Designing an antibody against a putative phosphoheptose isomerase

A lysine sits midway along a largely helical site on this bacterial protein, a putative phosphoheptose isomerase, with nonpolar side chains on either side of it. The binder is an antibody Fv, made of heavy (HC) and light (LC) variable domains.

Target: MEKVFKNFTELYLKNLVSSFEPKIIEKIEILANDLNLSWKNGANVFICGNGGSAGNAMHIANDFHYGVGCKRDPQSNDIKNKPGIKIIALPSNPSIITCLANDIGYENIYSHQLKVLGNLNDILIVLSGSGNSKNVINAIVEAHKIGIKTYSITAFDGGKCKEISKENIHFEINDMQIAEDTQLILFHMCMQWLSNTNNQEIE

Starting design: VH: QVQLVQSGAEVKKPGASVKVSCKASGYTFTFKFIQWVRQAPGQGLEWMGEIGPLLFPPEYTENFKDRVTMTRDTSTSTVYMELSSLRSEDTAVYYCAREKITPNYYLFFDVWGQGTLVTVSS VL: DIQMTQSPSSLSASVGDRVTITCGASENIDNYLNWYQQKPGKAPKLLIYGASNLYDGVPSRFSGSGSGTDFTLTISSLQPEDFATYYCQNTLELPYTFGQGTKVEIK

Computed backbone of the complex, before any changes:
Amino acid sequence: MEKVFKNFTELYLKNLVSSFEPKIIEKIEILANDLNLSWKNGANVFICGNGGSAGNAMHIANDFHYGVGCKRDPQSNDIKNKPGIKIIALPSNPSIITCLANDIGYENIYSHQLKVLGNLNDILIVLSGSGNSKNVINAIVEAHKIGIKTYSITAFDGGKCKEISKENIHFEINDMQIAEDTQLILFHMCMQWLSNTNNQEIE
Amino acid sequence: QVQLVQSGAEVKKPGASVKVSCKASGYTFTFKFIQWVRQAPGQGLEWMGEIGPLLFPPEYTENFKDRVTMTRDTSTSTVYMELSSLRSEDTAVYYCAREKITPNYYLFFDVWGQGTLVTVSS
Amino acid sequence: DIQMTQSPSSLSASVGDRVTITCGASENIDNYLNWYQQKPGKAPKLLIYGASNLYDGVPSRFSGSGSGTDFTLTISSLQPEDFATYYCQNTLELPYTFGQGTKVEIK
């Protein structure tokens, strides 16, 4: 029983680490570069997902809104700040979500927000393990009508999101929890990279 | 097609070292584990150890931990097993194998190298 | 370390026979047990993983059963190409120990 749990946890970690193949690392770098350009140009970054991926979207939004611009002085408790990335988690306002779901359908809860807020050359990031939820598919379709560059972060077979997004970061994982772990890990990699690179360049 | 191709047979004297290579092709090697198994003539399979990515230090059986070193070269998709202080009882075929983990967390060795005969004789 | 003990160490059987090989673990390994086939001069081939799951491409005459400490590999109708040595393997924990092997000879 103790050994079975230990074996399970070891294999979980092996699967997680194994999912970060070199081709995935290359695609994360492309995303990091686009996030950096959006930061410099003041473009919006929209992020969305369902369930745990909605929670991840809000977590990542905080990291890039505030955390990416923070530099902690190791000699003191002082934090030096610059404004972060204009990132907007589309799941974050439950009043908007319930209104849109009730009045125009759950499949439209993210696409309508893009209609209101989106501009040419903004970025949309979709977090979807299955890649098949209608509300994120509809967000990608609407983003393309506006001229927003689209990323999907997928697992399993990647679903429709993998096929239709401009950029796709696909993890070869058939476990929903590991898929959601990879979402946070890759954006934490991007956040730390951008924070260190740009803070070194700040006079 | 996934393949593991091992270096050729070696003849060594007692007290020497041998370094067996295992080159992977047909899959992304970087974050995967490779297992090492040996088989003395007429004997069964003996698990020696495994090597994985940086976060996972190599693991060796107690019998070999003081004499074996496993290393990897990501740029050439190759792992190496070095066995030092060779004895006549180290005469064996040495295999590398790829591990695979299923979605419901079963681990097995699905692809094996062709084997490398190491003969230790005076 | 988990010790794996196979029985018998060898057997002779005729084409068409039902063949049963057993594997005992020195402690409870749940169903984390694999079976491999090895022909002379060749690397082992996976047959069964997780005690009872047939690996892709393996003929359906092979089956595995058991859990805990007692495991069985069965060949329902022995074929000439099944002349080989069979190994069980623990995969619950390191080291991933093998049984000593069972040699199956065709009469």

Residues are numbered sequentially along each chain, without an antibody numbering scheme, and those not marked HC or LC belong to the target. All structures here are computed, and each change in binding reflects how a model rates the variant's interface, with nothing measured.

In the starting design, HC E50 and HC E99 form salt bridges with the central lysine, K14. CDR-H3 covers F8, L11 and Y12, CDR-H1 lies over the stretch from V17 to P22, and the light chain meets K3, V4 and N7. Each variant is made from the best design so far and compared with it.

Q: What happens with HC I101->T + HC P103->L + LC T91->D + LC L92->R?

A: Predicted binding is reduced, and the model cannot place the variant reliably. In CDR-H3, HC I101 lay against L11, K14 and N15, and HC P103 against N174. In CDR-L3, LC T91 grazed N7, while LC L92 covered K3, V4 and N7. Losing nonpolar surface and putting arginine near K3 could both hurt, though neither is tested alone.

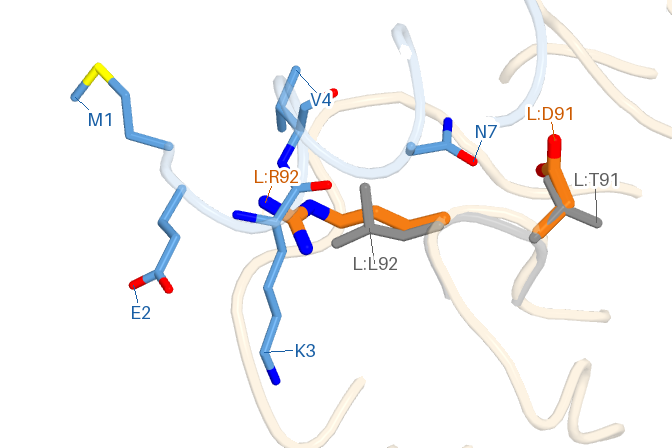
LC L92->R and LC T91->D overlaid on the earlier pose near K3, V4 and N7, with old side chains gray, new ones orange and target residues blue. In every panel, a dashed line is a polar contact in that particular model; the text counts only contacts that most of the models share.

Q: How does HC F31->P + HC E99->K + LC D30->R + LC Y32->N fare?

A: Predicted affinity is lower, with no dependable pose. HC F31 in CDR-H1 made a backbone hydrogen bond to S18, and LC D30 and LC Y32 in CDR-L1 rested on V4. One plausible cause is that HC E99->K, in CDR-H3, replaces a salt bridge partner of K14 with a like charge.

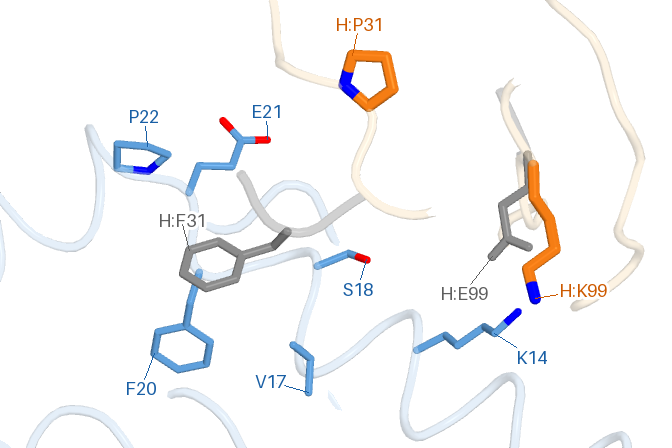
HC F31->P and HC E99->K overlaid on the earlier pose near K14, V17 and S18.

Q: What does HC F31->W do by itself?

A: Predicted binding is essentially unchanged, so phenylalanine stays. Tryptophan keeps the contacts with V17, S18 and F20, loses E21, and trades the hydrogen bond to S18 for one to the F20 backbone. The larger ring seems to give up as much as it gains.

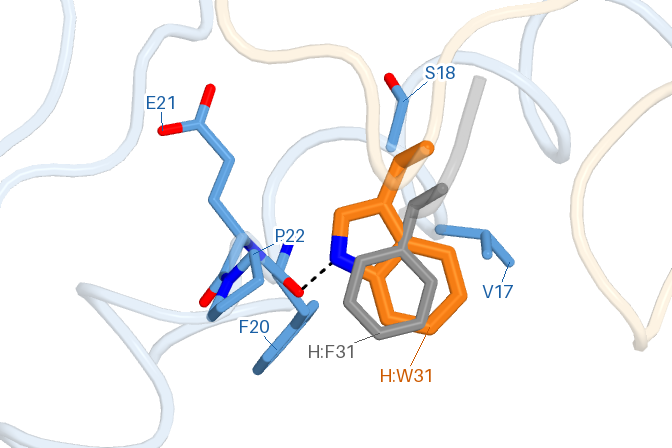
HC F31->W with V17, S18, F20 and E21.

Q: And HC F31->T?

A: Predicted affinity is higher, and this becomes the best design so far. Threonine touches only S18 and E21, giving up V17, F20 and the backbone hydrogen bond. A small polar side chain may suit these polar neighbors better than a ring, although the contacts alone do not explain the gain.

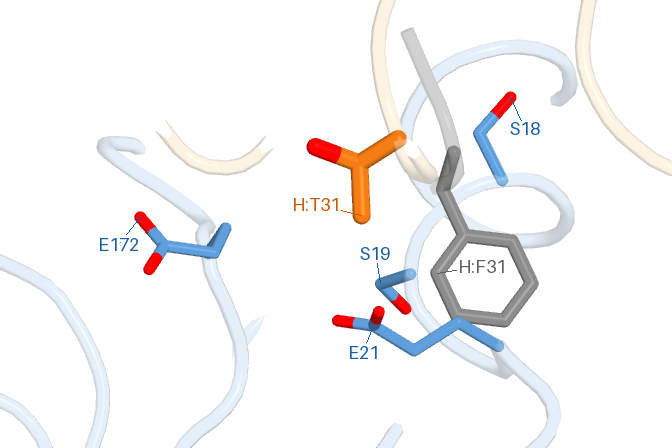
HC F31->T with S18, E21 and E172, the earlier binder overlaid on the new pose.

Q: What follows from HC P53->S in CDR-H2?

A: Predicted binding is improved, and serine is kept. Both residues only brush S18, so no new contact accounts for the result. Replacing proline may let the loop settle more comfortably.

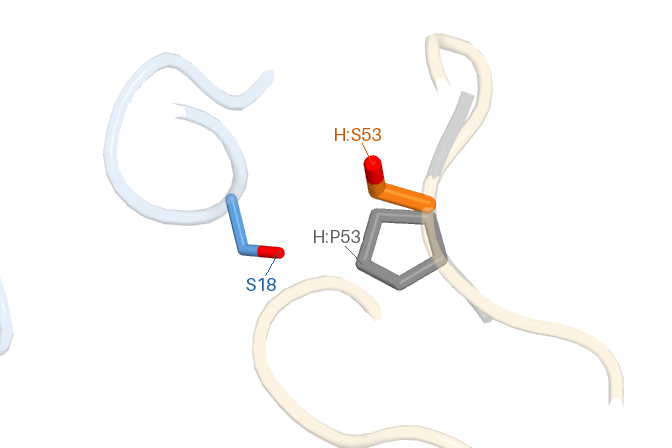
HC P53->S beside S18.

Q: What about HC F56->L in the same loop?

A: The substitution raises predicted affinity and is carried forward. Leucine rests on K14 and V17, as phenylalanine did, and HC T31 gains a contact with E172. A smaller nonpolar group may fit better against the valine and the lysine's hydrocarbon stem.

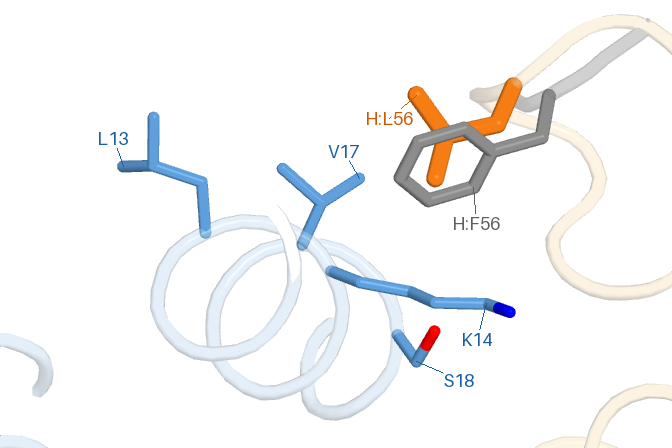
HC F56->L with L13, K14, V17 and S18.

Q: What is the effect of HC P103->S in CDR-H3?

A: Predicted binding stays about the same, and proline remains. Either residue now makes only glancing contact with N174, which suggests that this position contributes little directly.

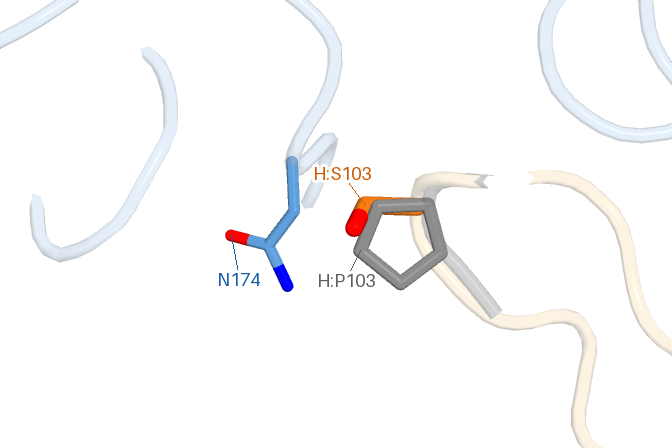
HC P103->S beside N174.

Q: How does HC T31->I + HC E50->R + LC D30->F + LC Y32->K turn out?

A: Predicted affinity is much lower, and no trustworthy pose emerges. HC T31 touched E172, the two LC residues touched V4, and HC E50 in CDR-H2 paired with K14. Arginine would be expected to repel that lysine, but the other substitutions may share the blame.

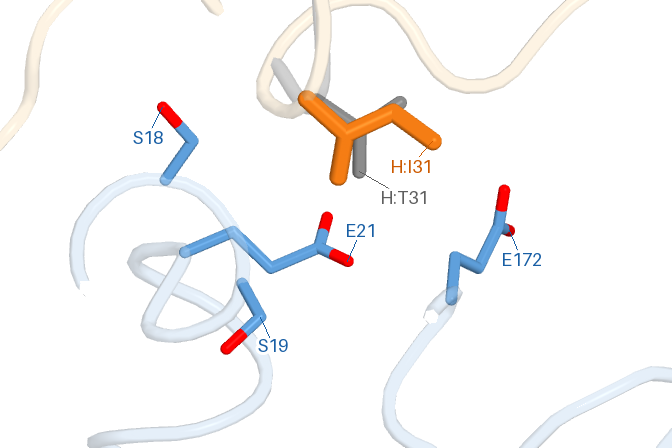
HC T31->I overlaid on the earlier pose near S18, E21 and E172.

Q: What comes of HC F33->Y + HC F108->L + LC N31->K + LC L94->K?

A: Predicted binding is improved, and all four are adopted. HC Y33 in CDR-H1 lies against K14 just as phenylalanine did, and neither HC 108 nor LC 31 has a steady target contact before or after. HC E99 gains packing on K14 and HC I101 on N15, while HC T31 loses E172. LC K94 in CDR-L3 brings a positive charge near K14, which looks unfavorable, so the source of the gain is unclear.

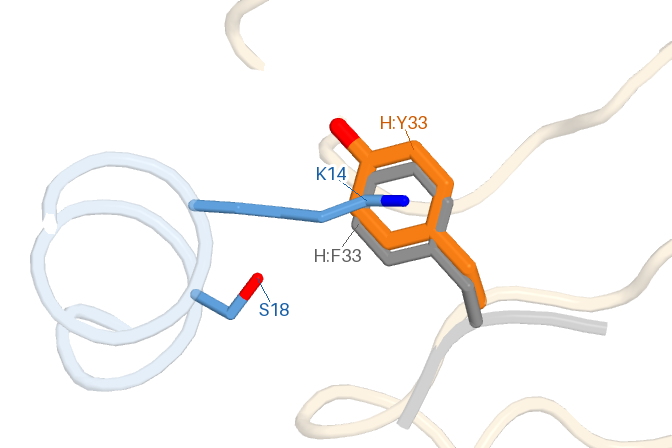
HC F33->Y with K14 and S18.

Q: What is the result of HC T28->D + HC S53->A + LC E27->D + LC E93->D?

A: Predicted binding is reduced. HC T28 in CDR-H1 hydrogen bonded to E172, whereas aspartate gains a salt bridge with K23 but sits near the like charges of E21 and E172. LC D27 in CDR-L1 keeps its salt bridge with K3, but LC D93 in CDR-L3 loses its own, perhaps for lack of reach. HC 53 remains at the fringe, and packing is lost between HC T30 and P22 and between HC E99 and K14. Repulsion and weakened contacts probably share the cost.

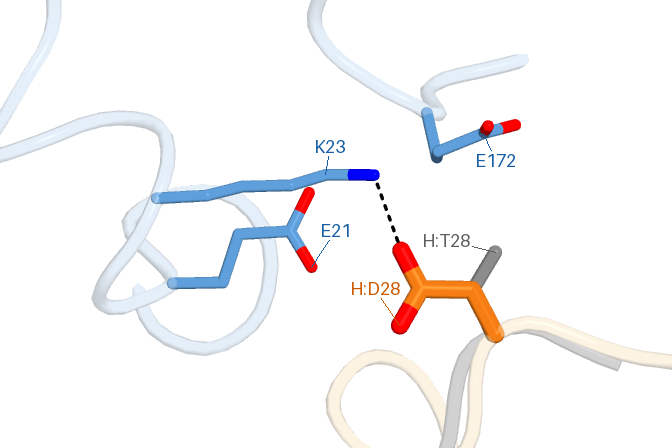
HC T28->D with E21, K23 and E172.

Q: Where does HC E50->G + HC I101->S + HC Y105->W + LC E93->K lead?

A: To far lower predicted affinity, with the pose left uncertain. The substitutions remove salt bridge partners of both K14 and K3 and shrink a side chain that covered L11. HC Y105 in CDR-H3 lay against F8, L11 and Y12 and hydrogen bonded to D175, and tryptophan lacks its hydroxyl. Any of these changes could matter.

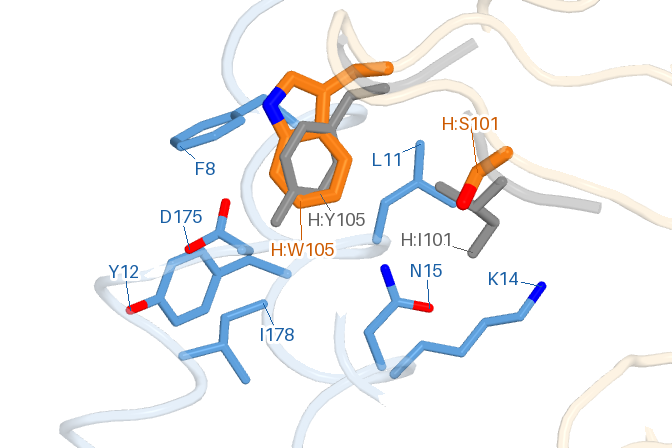
HC Y105->W and HC I101->S with F8, L11, Y12, N15 and D175.

Q: What happens with HC Y33->F + HC L54->P + HC N104->E + LC Y55->E?

A: Predicted affinity is higher, making this the best design so far. HC 33 returns to phenylalanine and still meets K14, while proline at HC 54 in CDR-H2 keeps leucine's contact with P22. HC 104 and LC 55 have no steady target contact in either form. HC S53 now rests on S18, though HC E99 loses its packing on K14. A shift in CDR-H2 may help, but no single substitution can be credited.

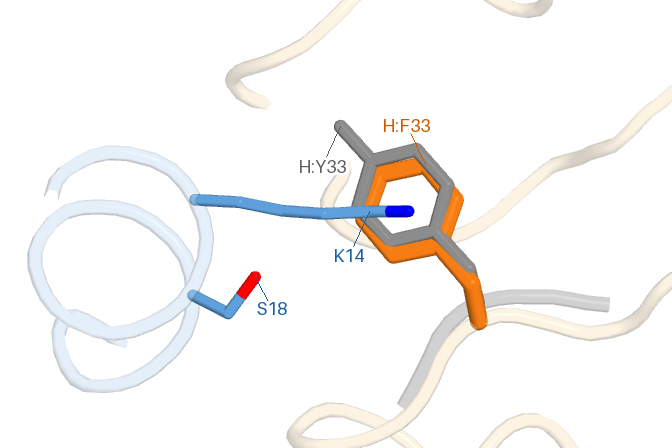
HC Y33->F with K14 and S18.

Q: How does HC S53->T + HC E99->L + HC L107->K + LC L92->R compare?

A: Predicted binding is sharply reduced, and the model finds no convincing placement. HC S53 touched S18, and HC E99 paired with K14. The leucines at HC 107 in CDR-H3 and LC 92 covered L11 and V4, respectively. Removing a salt bridge while placing charges against nonpolar surface is a likely explanation.

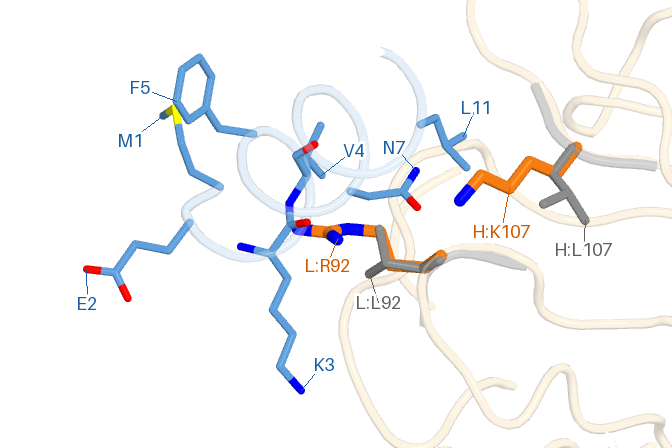
LC L92->R and HC L107->K overlaid on the earlier pose near K3, V4, N7 and L11.

Q: What about HC S53->A + HC Y105->R + LC Y32->L + LC L92->W?

A: Predicted affinity is far lower, again without a reliable pose. Alanine removes a hydroxyl beside S18, and arginine replaces the ring that covered F8, L11 and Y12. Both LC substitutions reshape the surface that met V4. Poorer nonpolar packing may be responsible, though the effects cannot be separated.

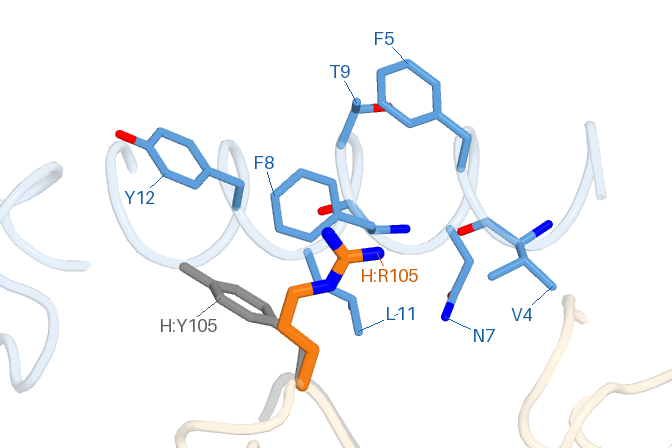
HC Y105->R overlaid on the earlier pose near F8, L11 and Y12.

The best design overall is the one produced by HC Y33->F + HC L54->P + HC N104->E + LC Y55->E. It also carries HC F31->T, HC P53->S, HC F56->L, HC F108->L, LC N31->K and LC L94->K. Its predicted affinity is much higher than that of the starting design, and its interface is modelled with confidence.

Final design: VH: QVQLVQSGAEVKKPGASVKVSCKASGYTFTTKFIQWVRQAPGQGLEWMGEIGSPLLPPEYTENFKDRVTMTRDTSTSTVYMELSSLRSEDTAVYYCAREKITPEYYLLFDVWGQGTLVTVSS VL: DIQMTQSPSSLSASVGDRVTITCGASENIDKYLNWYQQKPGKAPKLLIYGASNLEDGVPSRFSGSGSGTDFTLTISSLQPEDFATYYCQNTLEKPYTFGQGTKVEIK

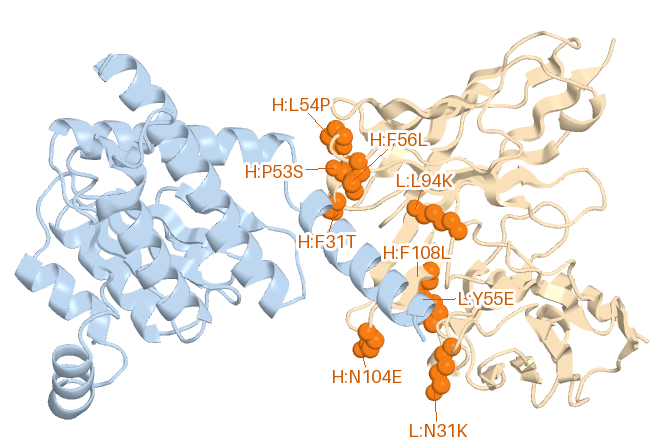
The whole final complex, with the target pale blue, the binder pale orange and side chains that differ from the start as orange spheres.

Against this target, the predictions favor glutamates facing the two lysines: HC E50 and HC E99 at K14, and LC E27 and LC E93 at K3. They favor nonpolar cover for L11 from HC I101, HC Y105 and HC L107, with the tyrosine also reaching F8, Y12 and D175. LC L92 and LC Y32 similarly cover V4. Support for these positions comes from their contacts and from grouped substitutions, so their individual worth is uncertain.

The clearest predicted gains come from single substitutions around V17 and S18: small polar residues at HC 31 and HC 53, and leucine in place of phenylalanine at HC 56. Extra bulk at HC 31 brings no predicted benefit. The predictions argue against removing or reversing the acidic partners of K14 and K3, putting positive charges against V4 or L11, and placing an acid at HC 28 beside E21 and E172.